# A Minibinder Against an Ester Cyclase: Side Chains at a Proline Loop and a Helix

The target was an ester cyclase from Chloroflexota, and the binder a 71-residue minibinder.

Target sequence: MVSTKNQAAFLQAIEQWNSGNLNAYLELYDEHVVLNGFPPGLPPGRVGARLFYEGIWAAFPGSHLILHDLILEDDRLACRYELEATHQGEFMGVPPTGKKVRVPGITICRFEDGVCVERWNQADMMGWMQQLGAMPQ

Starting binder sequence: MLRIVLERDVGDLHVVAFLARPEGEPGNYIVKVNGRPVAFAILDEDLSEEEVRRYIEETVERVIRYEEAKR

Predicted starting complex, target first:
């Protein structure tokens, strides 16, 4: 019941992301959502989420989330995912390379009444930059 | 915290750079053309304000060139 509501909210948000609807995706988050594992220096709350995801879409338009594992317990949802995208805008000082990337990640969302109030995210940032040819090694 | 740090009109392009840079933390900036995000970066925490502005100005110049090349 609570888990079903949280799962429905999460899956709807992913559907909106994959449909190119960032505003609708952001409705997953509480206005004051706490974001862990996101770049330091972002504004707090949903405003920070918007800045980061607009940045992702700037560099990787049409990015697509593939969901693998989804685990629900109490007020938490854990997801193992991949982000599939093509590098078509400037990202972290790297000019567009045209390279296709597949970035695995794991996230945990904590919900209150179907709204995400805290998120812990870990994406393979080293692998991401290596796929773009921007990392030494 | 998110503030406009550079704004330019070049022909029909309205280019705006937004910066979020809390004291003592790395900065994040995004550049938009006619409201569409086109560039994003994280700045090192130890940059001066002049260096930050220079990086953003260089990005805006590249963005303008990219957008003009599409025409």
């Amino acid at each position: 019941m609570v888990s079903t509501k949280n799962q429905a909210a999460f899956l709807q948000a992913i559907e909106q992301w994959n449909s190119g609807n960032l505003n609708a995706y952001l409705e997953l988050y509480d206005e004051h959502v706490v974001l862990n594992g996101f770049p330091p220096g972002l504004p707090p709350g949903r405003v920070g989420a918007r800045l980061f995801y607009e940045g992702i879409w700037a560099a990787f338009p049409g990015s697509h989330l593939i969901l693998h594992d989804l685990i629900l317990e109490d007020d938490r949802l854990a997801c193992r995912y991949e982000l599939e995208a093509t590098h078509q805008g400037e990202f972290m000082g790297v000019p567009p390379t045209g390279k296709k990337v597949r970035v695995p990640g794991i996230t945990i969302c904590r919900f209150e009444d179907g709204v995400c109030v805290e998120r812990w995210n870990q994406a393979d940032m080293m692998g991401w930059m290596q796929q773009l040819g921007a990392m030494p090694q | 915290m998110l503030r406009i740090v550079l704004e330019r009109d070049v022909g029909d392009l309205h280019v705006v750079a937004f910066l979020a840079r809390p004291e003592g933390e790395p900065g994040n900036y995004i550049v938009k053309v006619n409201g569409r995000p086109v560039a994003f970066a994280i700045l090192d925490e130890d940059l001066s304000e002049e260096e930050v502005r220079r990086y953003i100005e260089e990005t805006v110049e590249r963005v303008i060139r990219y957008e003009e090349a599409k025409r």

The site combined three surfaces of the target. A helix offered Val47, Leu51, Phe52, Glu54, Gly55 and Ala58; a proline-rich loop ran from Pro39 to Pro43; and a second loop presented Glu90, Phe91 and Met92, with Pro96 nearby. Most of this surface was greasy, with acidic spots at Glu54 and Glu90.

The binder met it mainly with strands 3 and 4. In strand 3, Asn28 faced the proline loop, Ile30 lay against Leu51 and Glu54, and Lys32 formed a salt bridge with Glu54. In strand 4, Phe40 sat among Phe52, Gly55 and Phe91. Pro22, Glu25 and Pro26 lined the proline loop, while helix 1 supplied Arg62, which paired with Glu90, and Tyr66, which rested on Pro96.

Structures and binding effects alike were computed from models, and none has been tested at the bench. Each mutant below was compared with the current lead, at first the starting design.

## 1. p.Ala39Gly + p.Ala41Ser + p.Tyr66Leu

Two replacements fell in strand 4 and one in helix 1. Binder Ala39 lightly touched target Ala58 and Glu90, Ala41 brushed Met92 and Gly93, and Tyr66 lay against Pro96.

Predicted affinity decreased greatly, so the starting design remained the current lead. The model no longer placed the binder with confidence, leaving no new contacts to interpret. Glycine's added backbone flexibility may have loosened the strand, but the three replacements cannot be separated.

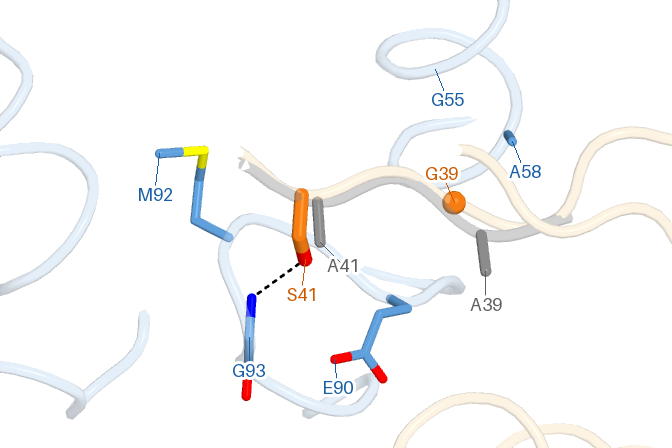
Close-up of p.Ala41Ser and p.Ala39Gly near target Gly55, Ala58, Glu90, Met92 and Gly93, with old side chains gray, new ones orange and target residues blue. The close-ups each come from a single predicted structure, whose polar contacts are dashed; some don't hold up in repeat predictions, and the text doesn't count them.

## 2. p.Met1Asn + p.Ile30Val + p.Ala39Val

Met1, at the binder's start, made slight contact with target Pro43 and Pro44. Ile30 packed against Leu51 and Glu54 from strand 3, and Ala39 again had only light contact with Ala58 and Glu90.

This mutant also showed a large decrease in predicted affinity, and nothing was carried forward. Its docking was too uncertain to read. One plausible contributor was the shorter valine at position 30, which had less surface to offer Leu51.

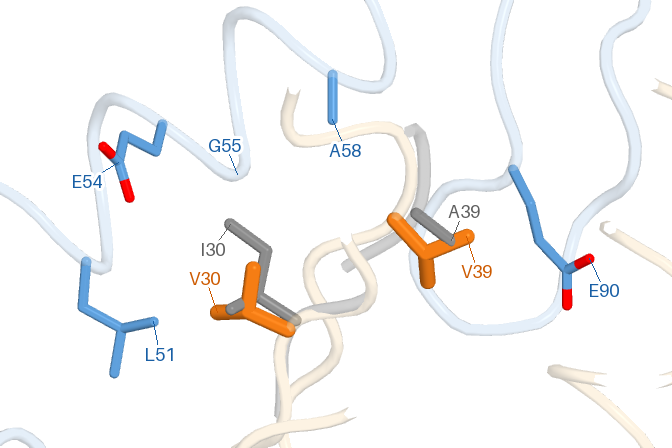
Close-up of p.Ala39Val and p.Ile30Val, laid onto the earlier design's pose, with target Leu51, Glu54, Gly55, Ala58 and Glu90.

## 3. p.Phe40Tyr + p.Thr59Arg

Phe40, in strand 4, packed on target Phe52, Gly55 and Phe91, while its backbone hydrogen-bonded with the backbone of Glu90 and Met92. Thr59, in helix 1, only grazed Glu90.

Predicted affinity increased, and both replacements entered the current lead. Tyr40 kept its predecessor's contacts and added packing on Met92; Arg59 packed on Glu90 and formed a salt bridge with it. The new pairing of opposite charges probably helped, though the tyrosine's share is unknown.

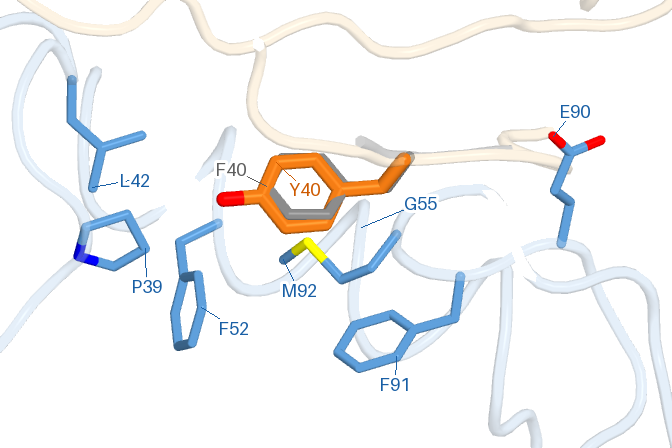
Close-up of p.Phe40Tyr with target Pro39, Leu42, Phe52, Gly55, Glu90, Phe91 and Met92.

## 4. p.Ala20Pro + p.Ile42Leu + p.Tyr66Leu

Ala20, in strand 2, packed on target Pro43. Ile42, in strand 4, touched Pro39 and Met92, and Tyr66 covered Pro96 from helix 1.

The model predicted much weaker binding, and the lead stood unchanged. No dependable arrangement of the interface emerged. Proline restricts the backbone and lacks its usual N–H group, so it may have disturbed strand 2; the two leucines remain possible contributors.

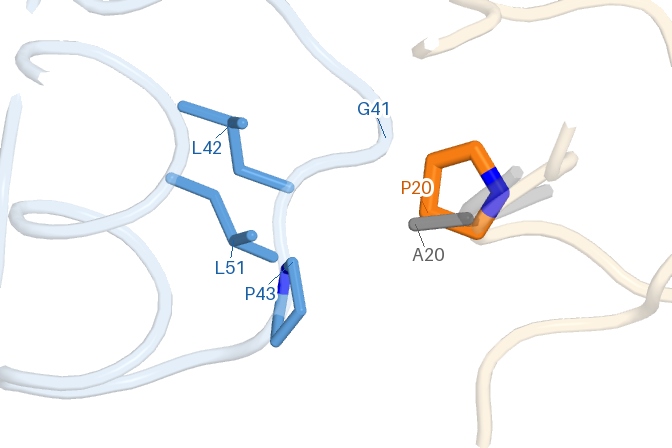
Close-up of p.Ala20Pro with target Gly41, Leu42, Pro43 and Leu51.

## 5. p.Ile30Met + p.Val38Leu

Ile30 lay against target Leu51 and Glu54. Val38, near the start of strand 4, contributed a backbone-to-backbone hydrogen bond with Glu90.

Predicted affinity fell far below the lead's, and neither replacement was kept. Met30 preserved both of the isoleucine's contacts, but Leu38 had only slight contact with Ala58 and Glu90. The backbone hydrogen bonds to Glu90 from positions 38 and 40 were both lost. The bulkier Leu38 may have shifted the strand, an inference that does not clear Met30 of blame.

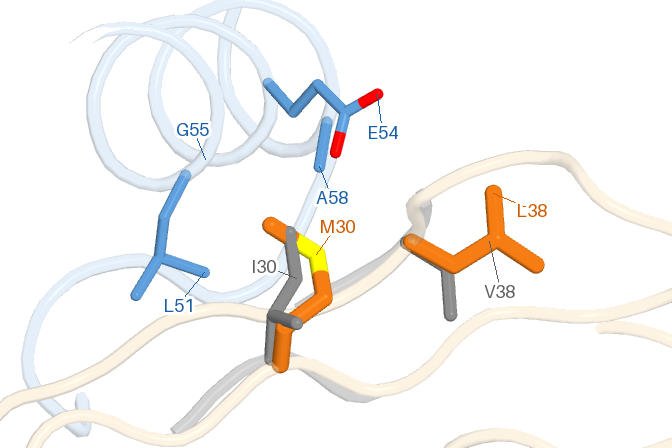
Close-up of p.Ile30Met and p.Val38Leu with target Leu51, Glu54, Gly55 and Ala58.

## 6. p.Ala39Ser + p.Tyr40Glu + p.Ala41Val

Three neighbors in strand 4 changed together. Ala39 lightly met target Ala58 and Glu90; Tyr40 packed on Phe52, Gly55, Phe91 and Met92 and held backbone hydrogen bonds with Glu90 and Met92; Ala41 packed on Met92.

A steep drop in predicted affinity followed, and the lead was retained. The mutant had no reliably modeled interface. Glutamate at position 40 probably suited the site poorly, since it placed a negative charge in a largely greasy pocket close to Glu90.

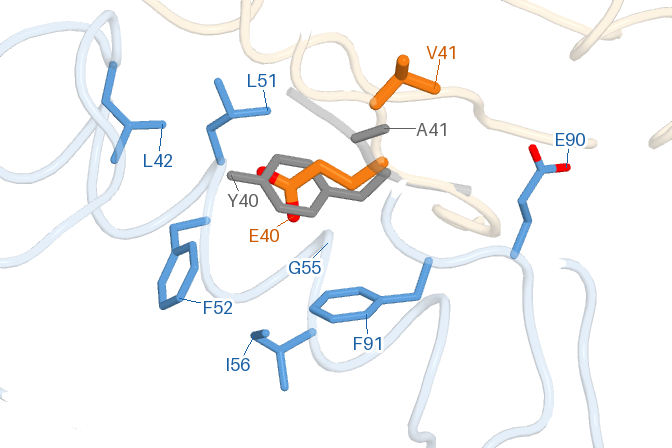
Close-up of p.Tyr40Glu and p.Ala41Val, laid onto the earlier design's pose, with target Leu42, Leu51, Phe52, Gly55, Ile56, Glu90 and Phe91.

## 7. p.Tyr40Arg + p.Arg59Gln + p.Arg62Trp

Tyr40 filled the same pocket between target Phe52, Gly55, Phe91 and Met92. On helix 1, Arg59 and Arg62 each formed a salt bridge with Glu90.

Predicted affinity was again greatly reduced, and all three residues stayed as they were in the lead. Confidence in the binder's placement was lost. A likely factor was the removal of both helix charges that had faced Glu90, although the loss of the aromatic ring at position 40 came in the same mutant.

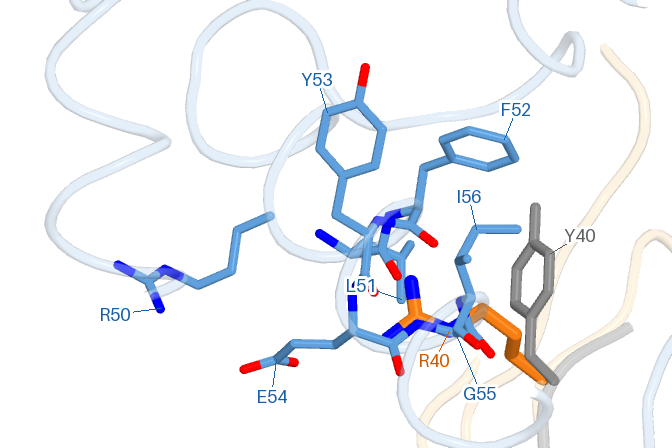
Close-up of p.Tyr40Arg, laid onto the earlier design's pose, with target Arg50, Leu51, Phe52, Tyr53, Glu54, Gly55 and Ile56.

## 8. p.Pro22Asp + p.Tyr40Val

Pro22, in a binder loop, packed on target Gly41. Tyr40 still packed on Phe52, Gly55, Phe91 and Met92 and shared backbone hydrogen bonds with Glu90 and Met92.

The mutant was predicted to bind far less well than the lead, which did not change. With no trustworthy pose, the new contacts could not be assigned. Valine has neither the size nor the aromatic ring of tyrosine and may have left the pocket underfilled; Asp22 could also have contributed.

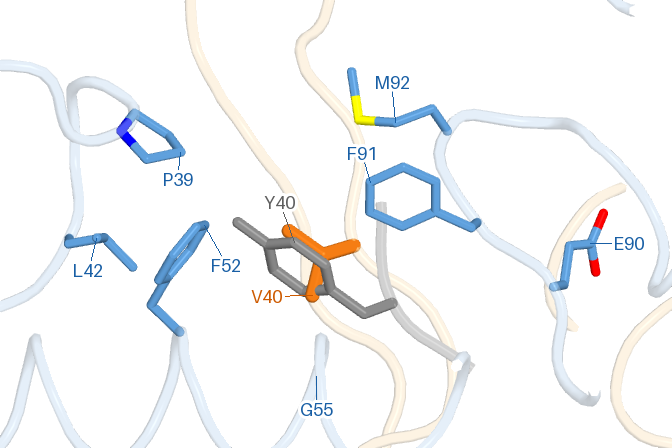
Close-up of p.Tyr40Val with target Pro39, Leu42, Phe52, Gly55, Glu90, Phe91 and Met92.

## 9. p.Phe18Tyr + p.Ala41Ser + p.Tyr66Arg

Phe18, in strand 2, had no steady contact with the target. Ala41 packed on Met92, and Tyr66 on Pro96.

Predicted affinity increased, and Tyr18, Ser41 and Arg66 joined the lead. Ser41 kept the Met92 contact and added a side-chain hydrogen bond to the backbone of Gly93. Arg66 still packed on Pro96, while Tyr18 remained without steady contact. Serine's polar group is a reasonable source of the gain, though not an isolated one.

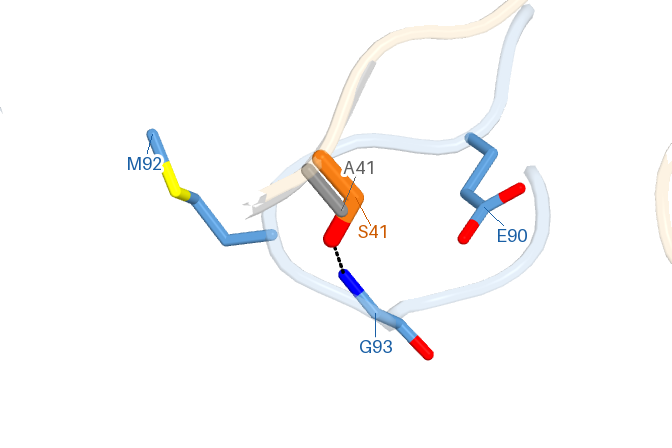
Close-up of p.Ala41Ser with target Glu90, Met92 and Gly93.

## 10. p.Leu2Ala + p.Ala39Met + p.Tyr55Met

Leu2, in the binder's first loop, packed on target Leu51. Ala39 lightly touched Ala58 and Glu90, and Tyr55, in helix 1, made marginal contact with Glu90.

Predicted affinity dropped by a wide margin, so the lead kept its original residues. The interface could not be modeled confidently. Methionine is much larger than alanine, and crowding at position 39 is one possible explanation among the three replacements.

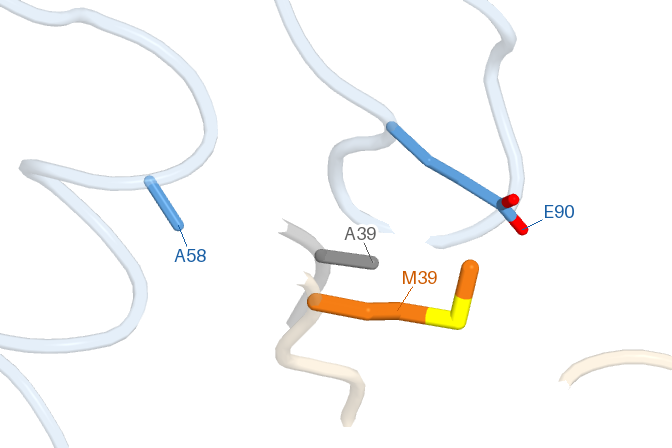
Close-up of p.Ala39Met with target Ala58 and Glu90.

## 11. p.Asn28His + p.Ile30Leu + p.Ile42Met

Asn28, in strand 3, packed on target Leu42, and its side chain hydrogen-bonded to the backbone of Pro40. Ile30 packed on Leu51 and Glu54, and Ile42 on Pro39 and Met92.

An increase in predicted affinity brought all three replacements into the lead. His28 retained the hydrogen bond and packed on Pro39, Gly41, Leu42 and Leu51. Leu30 held the isoleucine's contacts, and Met42 added Pro40. The larger histidine, both polar and aromatic, may have suited the loop, but credit must be shared.

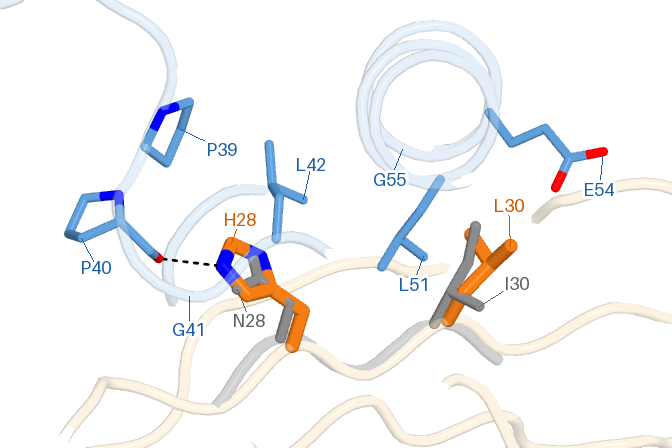
Close-up of p.Asn28His and p.Ile30Leu with target Pro39, Pro40, Gly41, Leu42, Leu51, Glu54 and Gly55.

## 12. p.Ala20Phe + p.Leu30Val

Ala20 packed on target Pro43, while Leu30 spanned Leu51 and Glu54.

Predicted affinity decreased, plainly but less drastically than in the mutants that lost a confident pose. The lead was not altered. Phe20 gained contacts with Gly41 and Leu42 while keeping Pro43, whereas Val30 kept Leu51 but lost Glu54. The shorter valine may have cost more than the phenylalanine added.

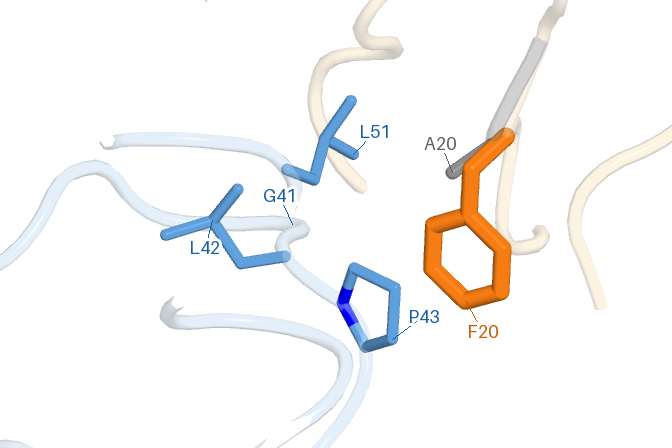
Close-up of p.Ala20Phe with target Gly41, Leu42, Pro43 and Leu51.

## 13. p.His28Tyr + p.Val38Thr + p.Tyr40Phe

His28 packed on target Pro39, Gly41, Leu42 and Leu51 and hydrogen-bonded to the backbone of Pro40. Val38 had light contact with Ala58, Gly89 and Glu90. Tyr40 occupied its usual pocket of Phe52, Gly55, Phe91 and Met92, with a backbone hydrogen bond to Glu90.

Predicted affinity decreased greatly, and the three replacements were dropped. Yet Tyr28 kept the hydrogen bond and most of its packing, Thr38 kept its light contacts, and Phe40 even added Leu51. The visible loss was at Met42, which let go of Pro39, Pro40 and Met92. These contacts alone do not explain so large a fall.

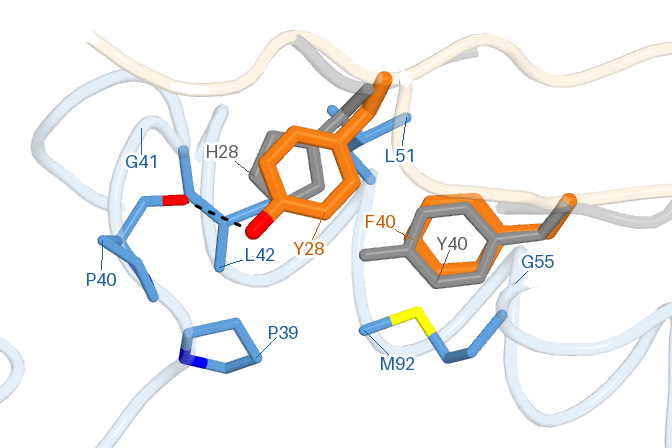
Close-up of p.Tyr40Phe and p.His28Tyr with target Pro39, Pro40, Gly41, Leu42, Leu51, Gly55 and Met92.

## 14. p.His28Phe + p.Lys32Glu

His28 made the same loop contacts, including its hydrogen bond to the backbone of Pro40. Lys32, farther along strand 3, formed a salt bridge with target Glu54.

The result was a large predicted loss of affinity, and the lead kept His28 and Lys32. The model gave no clear view of the new interface. Glu32 would have set a negative charge against Glu54, so repulsion was a likely contributor, with the effect of Phe28 unresolved.

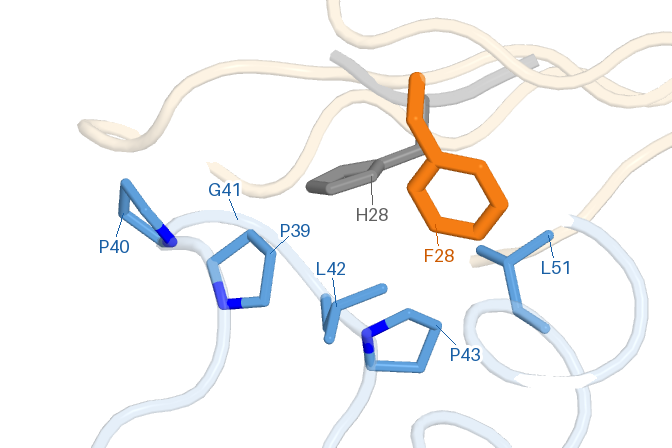
Close-up of p.His28Phe, laid onto the earlier design's pose, with target Pro39, Pro40, Gly41, Leu42, Pro43 and Leu51.

## 15. p.Val38Gln + p.Ser41Phe

Val38 lightly touched target Ala58, Gly89 and Glu90. Ser41 packed on Met92 and hydrogen-bonded to the backbone of Gly93.

Predicted affinity fell sharply, and the lead persisted. Gln38 only skimmed Ala58, and Phe41 only Gly93. Elsewhere, Arg62 regained a salt bridge with Glu90, but Tyr29 lost its hydrogen bond to that residue and Met42 its packing on Pro40. Phenylalanine's side chain cannot hydrogen-bond as serine's does, which may account for part of the loss.

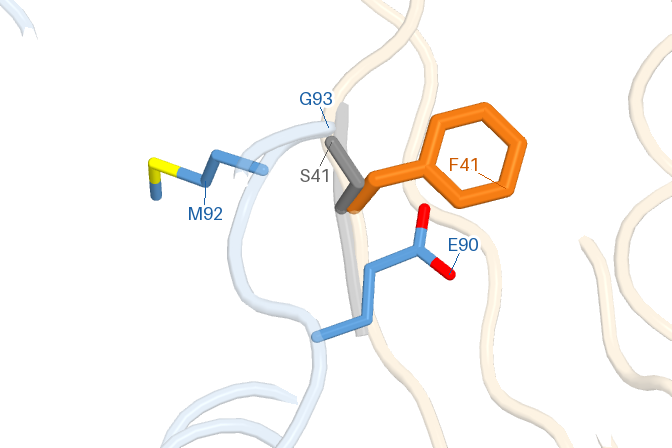
Close-up of p.Ser41Phe with target Glu90, Met92 and Gly93.

## 16. p.Leu2Val + p.Tyr29Leu + p.Glu68Leu

Leu2 packed on target Leu51. Tyr29, in strand 3, hydrogen-bonded to Glu90, and Glu68, in helix 1, had no steady contact with the target.

Predicted affinity increased, and all three replacements were carried into the lead. Val2 spread light contacts over Pro43, Val47 and Leu51, while Leu29 and Leu68 had no steady partner. Ser41 exchanged its Gly93 hydrogen bond for one to Glu90, and Met42 released Pro40. The contacts do not clearly account for the gain.

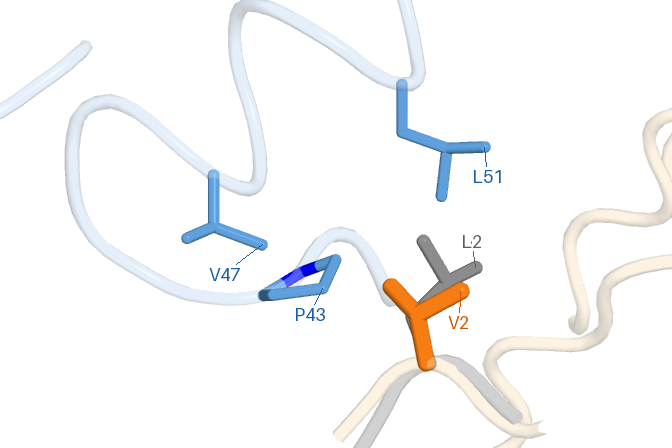
Close-up of p.Leu2Val with target Pro43, Val47 and Leu51.

## The final design

The last mutant was the best overall, with a predicted affinity far above that of the starting design and a confidently modeled interface.

Final binder sequence: MVRIVLERDVGDLHVVAYLARPEGEPGHLLVKVNGRPVAYSMLDEDLSEEEVRRYIEERVERVIRRELAKR

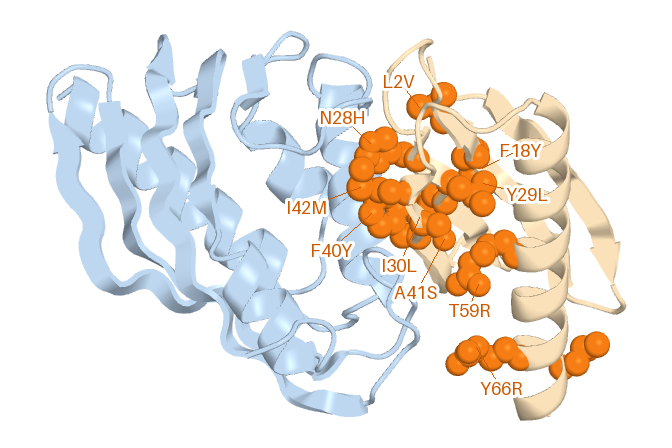
The whole final complex, with the target pale blue, the binder pale orange and the side chains that differ from the start shown as orange spheres.

## What this target wants from a binder

The predictions favor a compact, mostly greasy interface with charges placed only where the target answers them. At position 40, an aromatic residue suits the pocket by Gly55 and Phe91: tyrosine was in every improved lead, while glutamate, arginine and valine all appeared in failing mutants. The return to phenylalanine also came in a poor combination, but it kept the packing, so the value of tyrosine's hydroxyl is unsettled.

Position 28 favors a side chain that can both pack on the proline loop and hydrogen-bond to the backbone of Pro40. Histidine did so in the best design; tyrosine did too, yet in a mutant that fared badly. At position 30, leucine covers Leu51 and Glu54, and valine is best avoided, having featured in two weaker mutants. Methionine at position 42 suits Pro39 and Met92.

Positive charge belongs opposite the target's acids: Lys32 facing Glu54, and Arg59 facing Glu90. Position 41 appears to prefer something small, and serine can add a hydrogen bond, although it also occurred in one failed combination. Every change tried at positions 38 and 39 accompanied a large predicted loss, so keeping Val38 and Ala39 is the cautious choice. Pro22, Glu25 and Pro26 continue to support the proline loop and are sensibly left in place.

Because most replacements were tested in groups, these are preferences to examine one at a time, not settled rules.